# Fitting a nanobody to an archaeal PRC-barrel protein

This site posed a familiar chemical problem: how to cover aromatic and aliphatic side chains while accommodating the polar groups and lysines among them. The target was a PRC-barrel domain-containing protein from Archaea, and the binder was a nanobody.

Target sequence: MVTVSKINGMKVITSDAYTLGEIDGVRMDPNAWKITHLQIDLMEDAIRDLAYKKPLLGSVRICVPVDIVNMFGDVITLKTSLQQLRDSPVCSNKKSDK

Starting nanobody: QVQLVESGGGLVQAGGSLRLSCAASGRTSSILFMGWFRQAPGKERESVAAIDIGEGDTHYADSVKGRFTISRDNSKNTVYLQMNSLKPEDTAVYYCAAAALVLGSGGIFKAYWGQGTQVTVSS

Here is the predicted structure of the unmutated complex.
């Protein structure tokens, strides 16, 4: 049986097999009642490679639209590569360079 | 797969209070969010309140902030809407909603809706 806590902590992997980080929540549009994005707590390498500033304490969270998810399994895979994410807008609640 | 049953509606005088309940049953383990919508006659359905089942974070429409409180009972898969300082403008059918993860390719999420409960606030 799958719970909300089970999706948190799942690893997220790009189409080119790059490990981004782990699920750290979801975003929902309360007016449309739709889940729109997955929130991902980035690993250190991903923070650097996606050109975010690494905070002194804590982490960088991004979100990706649910329509780019390829598969839910033992991990979550995306339809997009690391470079495509770098070139695409993401939800930037915690992105250091606005 | 997920059924939602609202209760607690009724007639109340302006300034009064009501507490709505929504019990979820079926395959409830995948529910991520629950919430309340309302629809008054001749109007579009509007969001009232929502809660993240896991983290407990809440959201409210501006028209109900400070008067309504959404909460949850994780042991029963039940959410509540405490409605205080009710106004005639709050008169509507109130619907419970759930947003759940449907596991599979593409990361599908699905919405579920209750049948609704009438709230009538007399002036």
């Amino acid at each position: 049986m799958v719970t909300v806590s089970k999706i948190n902590g799942m690893k997220v992997i790009t189409s080119d097999a790059y490990t981004l980080g782990e699920i750290d929540g979801v975003r929902m549009d309360p007016n449309a009642w739709k889940i729109t994005h997955l929130q991902i707590d980035l690993m250190e390498d991903a923070i650097r490679d996606l050109a975010y500033k690494k905070p002194l304490l804590g982490s960088v969270r991004i979100c990706v639209p649910v329509d780019i998810v390829n598969m839910f399994g033992d991990v979550i895979t995306l339809k997009t590569s690391l470079q495509q994410l770098r070139d695409s807008p993401v939800c930037s609640n915690k992105k250091s360079d606005k | 797969q997920v059924q939602l049953v609202e209760s607690g509606g009724g007639l109340v005088q302006a300034g009064g209070s009501l507490r709505l309940s929504c019990a979820a049953s079926g395959r409830t383990s995948s529910i991520l969010f629950m919430g309340w919508f309302r629809q008054a006659p001749g109007k579009e359905r509007e969001s009232v309140a929502a809660i993240d089942i896991g983290e407990g974070d809440t959201h409210y429409a501006d028209s109900v902030k400070g008067r309504f409180t959404i909460s949850r009972d994780n042991s029963k898969n039940t959410v509540y809407l405490q409605m205080n300082s009710l106004k005639p403008e709050d008169t509507a059918v109130y619907y419970c909603a759930a947003a759940a993860l449907v596991l599979g390719s593409g990361g599908i999420f699905k919405a579920y809706w209750g049948q609704g409960t009438q709230v009538t606030v007399s002036s």

Every structure and binding effect described here was computed, not measured. Numbering runs sequentially along each chain, without an antibody scheme. Each replacement was made in the nanobody's baseline, meaning the best design so far.

## 1. Phe33→Lys

Phe33, in CDR1, packed against the target's Val26, Met28, Trp33 and Ile35. Replacing it with lysine sharply lowered predicted affinity, and the baseline stayed. No reliable pose emerged, but exchanging an aromatic ring for a charge in such a nonpolar patch was probably costly.

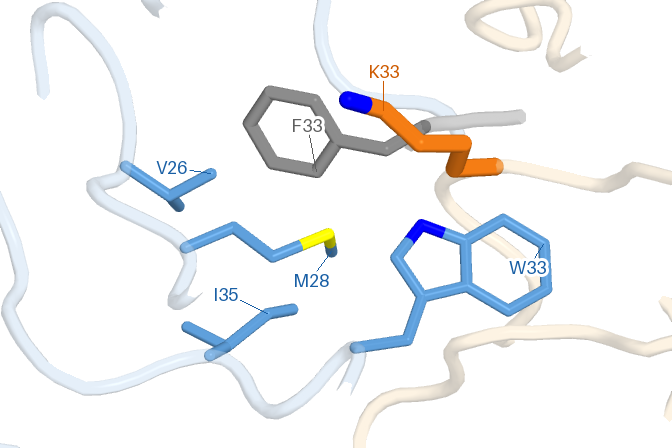
Phe33→Lys beside target Val26, Met28, Trp33 and Ile35, with the old side chain gray, the new one orange and target residues blue. Only one of the repeated predictions is pictured each time, with dashes for its possible hydrogen bonds; the discussion ignores those that don't recur across predictions.

## 2. Phe109→Ile

In CDR3, Phe109 rested on target Ile35, Leu38 and Val66. Relative to the baseline, isoleucine weakened the modelled association and was dropped. The variant could not be placed confidently. Isoleucine is also hydrophobic, so the ring's reach or flat shape may have mattered.

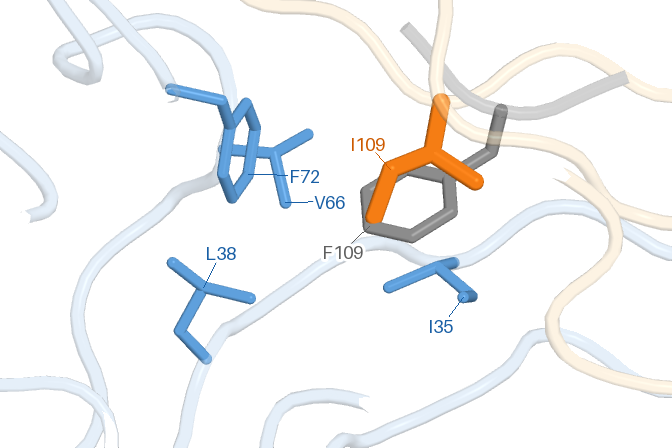
Phe109→Ile with target Ile35, Leu38, Val66 and Phe72.

## 3. Leu32→Ile

Leu32, in CDR1, packed on target Val4. Isoleucine took predicted affinity below the baseline and was not kept. The pose was uncertain, though branching closer to the backbone might have disturbed the loop.

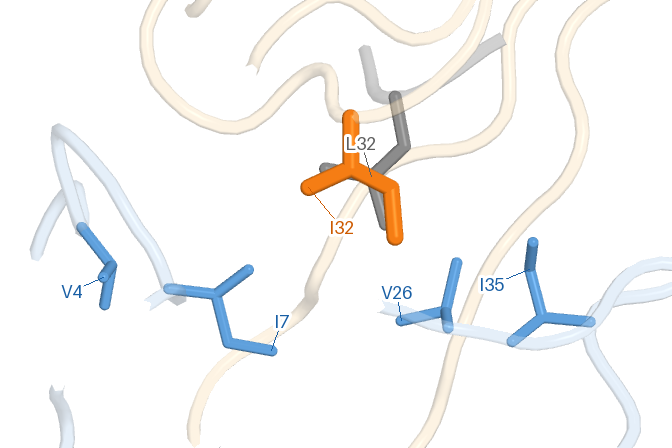
Leu32→Ile with target Val4, Ile7, Val26 and Ile35.

## 4. Glu55→Asp

Glu55, in CDR2, had no steady target contact. Shortening it to aspartate was a predicted regression, so the baseline stood. There was no dependable pose, and the contacts offered no explanation.

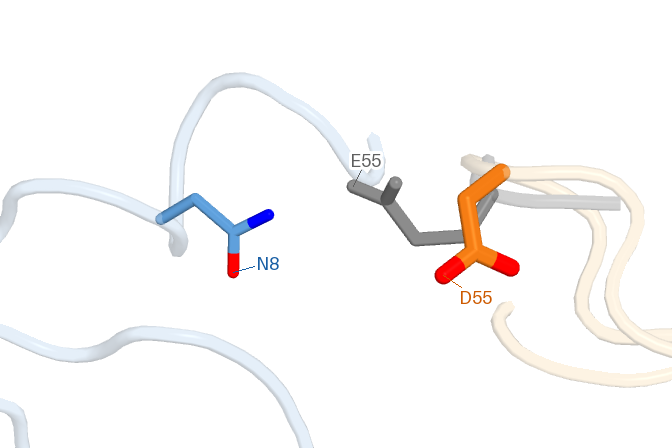
Glu55→Asp near target Asn8, with the variant overlaid on the earlier design's pose.

## 5. Gly35→Thr

The nanobody's Gly35, in CDR1, only grazed target Trp33. The threonine variant was predicted to bind more weakly and was discarded. No convincing pose was found, but a side chain here may have crowded the tryptophan.

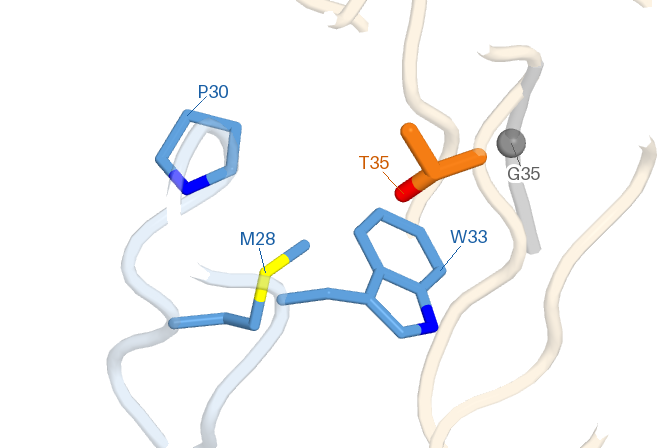
Gly35→Thr with target Met28, Pro30 and Trp33, the variant overlaid on the earlier design's pose.

## 6. Ser29→Asp

Ser29, in CDR1, made no consistent contact with the target. With aspartate there, predicted affinity climbed, and this became the baseline. Asp29 packed on target Thr3 and formed a backbone-to-backbone hydrogen bond with Val4. The benefit may have come from settling the loop against the target's N-terminal stretch.

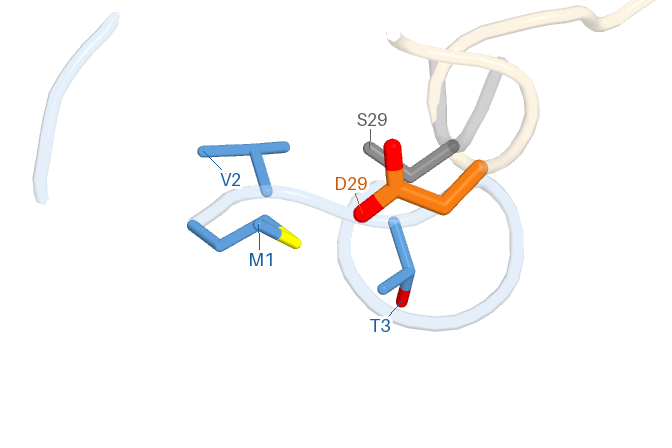
Ser29→Asp with target Met1, Val2 and Thr3.

## 7. Gly104→Lys

Gly104, in CDR3, brushed target Met71 and Phe72. Lysine left predicted affinity essentially unchanged and was not adopted. It found no steady partner, suggesting that it faced solvent.

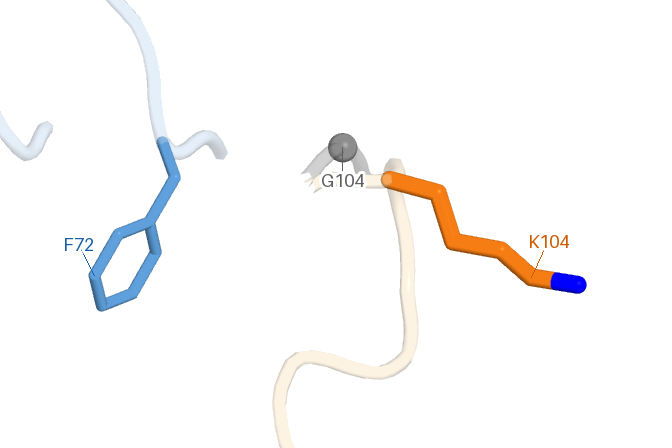
Gly104→Lys near target Phe72.

## 8. Gly104→Tyr

The same glycine, with its light touch on target Met71 and Phe72, next became tyrosine. This did not appreciably alter the modelled association, so glycine stayed. Tyrosine made no lasting contact either, consistent with a tolerant position outside the main interface.

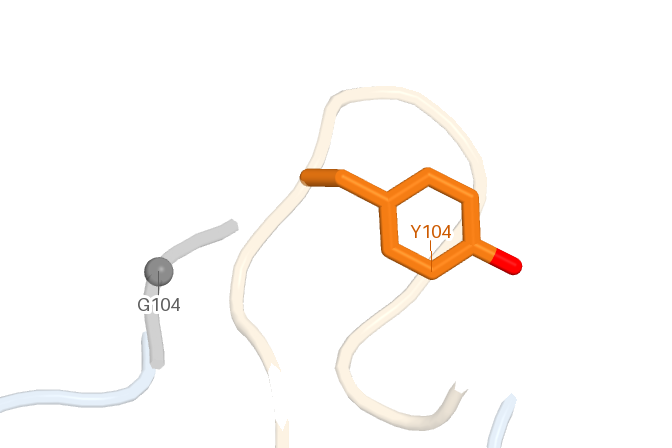
Gly104→Tyr, with the old binder overlaid on the new pose and no target residue near enough to draw.

## 9. Ala99→Leu

Ala99, in CDR3, packed against target Trp33 and Ile35. Leucine raised predicted affinity above the baseline and was carried forward. It kept both contacts and added target Met28 and Lys34. Wider nonpolar coverage plausibly helped in this pose, since even lysine offers a hydrocarbon stem to pack against.

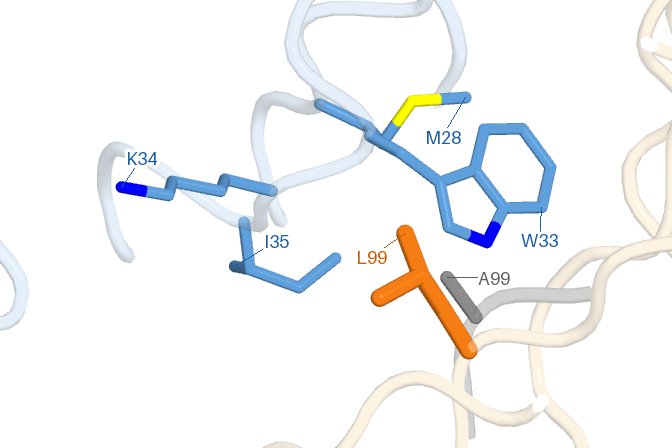
Ala99→Leu with target Met28, Trp33, Lys34 and Ile35.

## 10. Gly35→Leu

Gly35 lay just within reach of target Trp33. Leucine here was a large predicted regression and was rejected. No trustworthy pose resulted. Together with threonine's loss, this suggested that the glycine left necessary room, perhaps for the tryptophan.

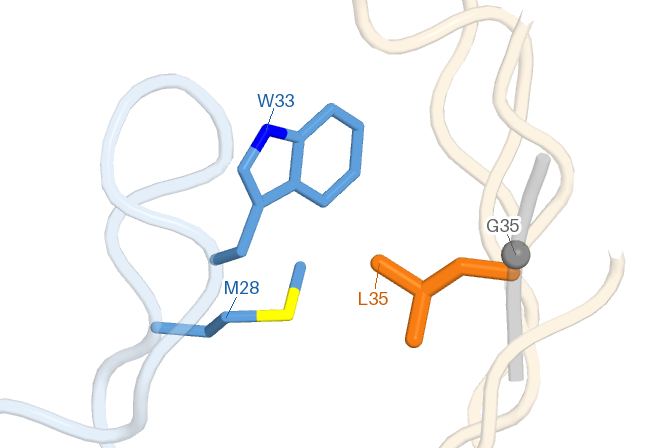
Gly35→Leu with target Met28 and Trp33.

## 11. Ser105→Ile

Ser105, in CDR3, skimmed target Asn70 and Met71. The isoleucine variant was predicted to bind about as well as the baseline, which remained in place. Ile105 packed on Met71, but this contact was perhaps too exposed to add much.

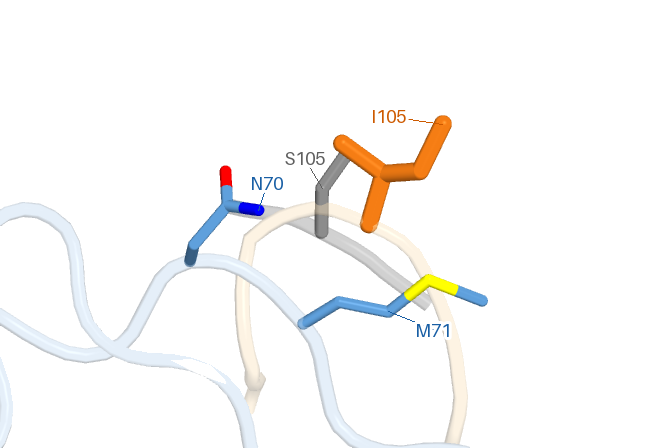
Ser105→Ile with target Asn70 and Met71.

## 12. Leu99→Gly

Leu99 covered target Met28, Trp33, Lys34 and Ile35. With glycine in its place, predicted affinity was roughly preserved, and leucine was retained.

Gly99 scarcely reached Trp33, and the nanobody's Phe33 lost target Val26. However, nanobody Asp52 gained hydrogen bonds to target Ser5, including its backbone, and the backbone of nanobody Glu55 also bonded to that serine. These may have offset the lost packing, so side-chain size alone did not explain this position.

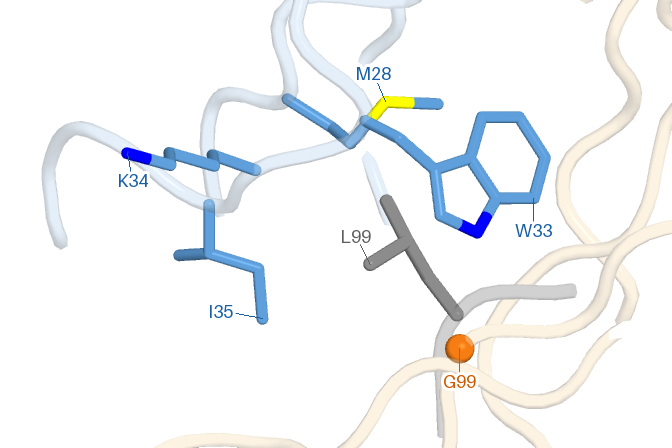
Leu99→Gly with target Met28, Trp33, Lys34 and Ile35.

## 13. Leu101→Phe

Leu101, in CDR3, packed on target Phe72. Phenylalanine here raised predicted affinity, giving a new baseline.

The pose shifted, and Phe101 reached target Ile7 and Met10 as well as Phe72. The nanobody's Phe109 also gained Ile7, while its Leu32 lost target Val4. The larger ring probably joined these nonpolar residues into a better-packed cluster, outweighing that loss.

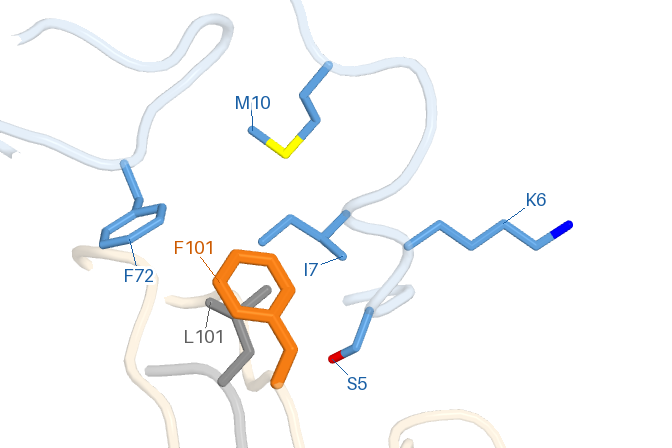
Leu101→Phe with target Ser5, Lys6, Ile7, Met10 and Phe72.

## 14. Ser30→Gly

Ser30, in CDR1, made glancing contact with target Ser5. Glycine left the modelled association much as it was and was not kept. It only grazed target Val4, so neither residue appeared to contribute much.

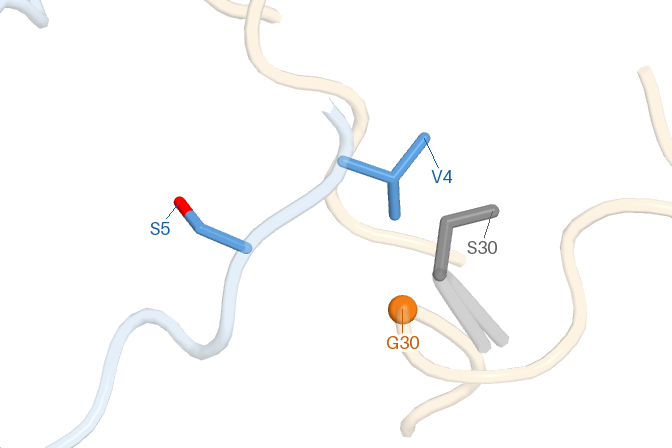
Ser30→Gly with target Val4 and Ser5.

## 15. Leu103→Arg

Leu103, in CDR3, lightly touched target Val4 and Ser5. Arginine held predicted affinity near the baseline and was not carried forward.

The pose moved, and Arg103 hydrogen-bonded to the backbone of target Gly73. On the nanobody, Asp29 gained a salt bridge to target Lys6, Gly104 a backbone-to-backbone hydrogen bond with target Phe72, and Ser105 packing on target Met71. Meanwhile, Phe101 lost target Met10. That loss and the cost of stripping water from polar groups may have cancelled the gains.

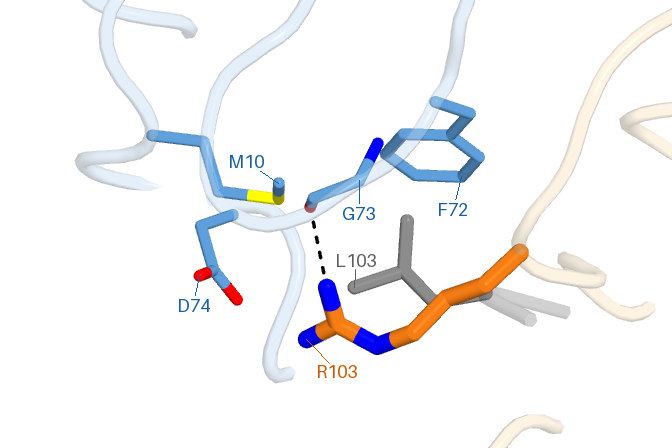
Leu103→Arg with target Met10, Phe72, Gly73 and Asp74, the old binder overlaid on the new pose.

## 16. Glu55→Asp

Glu55 still lacked a steady target partner when aspartate was tried on this baseline. The computed result was no real change, and glutamate stayed. Asp55 formed a salt bridge with target Lys95, possibly too exposed to be worth much. The contrast with trial 4 suggested that this replacement's effect depended on the rest of the design.

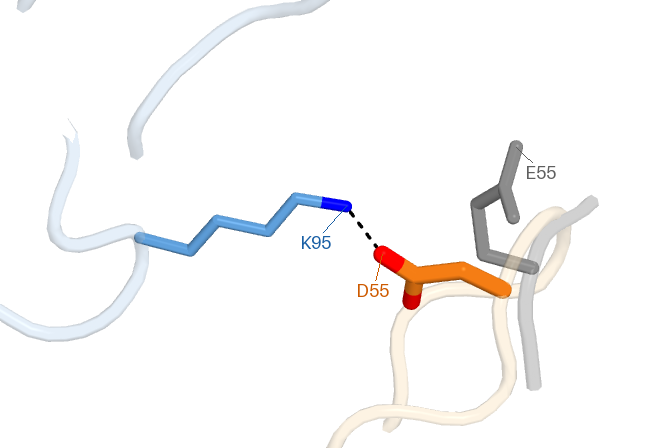
Glu55→Asp with target Lys95.

## What this target wants from a binder

The best design combined Ser29→Asp, Ala99→Leu and Leu101→Phe. It was predicted to bind far better than the starting nanobody, with moderate confidence in the modelled interface.

Final nanobody: QVQLVESGGGLVQAGGSLRLSCAASGRTDSILFMGWFRQAPGKERESVAAIDIGEGDTHYADSVKGRFTISRDNSKNTVYLQMNSLKPEDTAVYYCAALAFVLGSGGIFKAYWGQGTQVTVSS

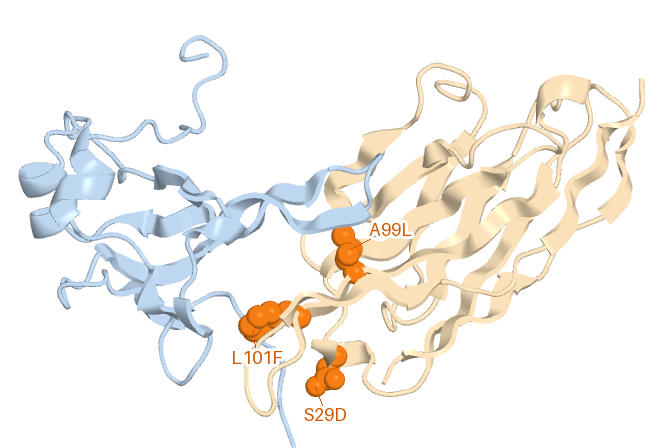
The final complex, with the target pale blue, the nanobody pale orange and side chains that differ from the start as orange spheres.

The predictions favored nonpolar coverage of two neighboring patches. The first centered on target Trp33, enclosed by the nanobody's Phe33, Phe37, Ala50, Ala97, Leu99 and Trp113, with a hydrogen bond from the backbone of Ala98. Beside it, nanobody Ser47 and His59 met target Pro30. Phenylalanine suited binder position 33, and glycine suited 35. At 99, leucine beat alanine, although glycine did about as well as leucine with different contacts.

The second patch comprised target Ile7, Met10, Ile35, Leu38 and Phe72. Here the predictions favored phenylalanine at binder positions 101 and 109 over the smaller aliphatic residues tried. At the edge, aspartate was preferred at 29 and leucine at 32, although neither one's earlier contacts featured in the final interface.

The predictions argued against lysine at binder position 33, added bulk at 35 and loss of the ring at 109. Replacements at 30, 55 and 103–105 brought no predicted gain, even when they created salt bridges or hydrogen bonds.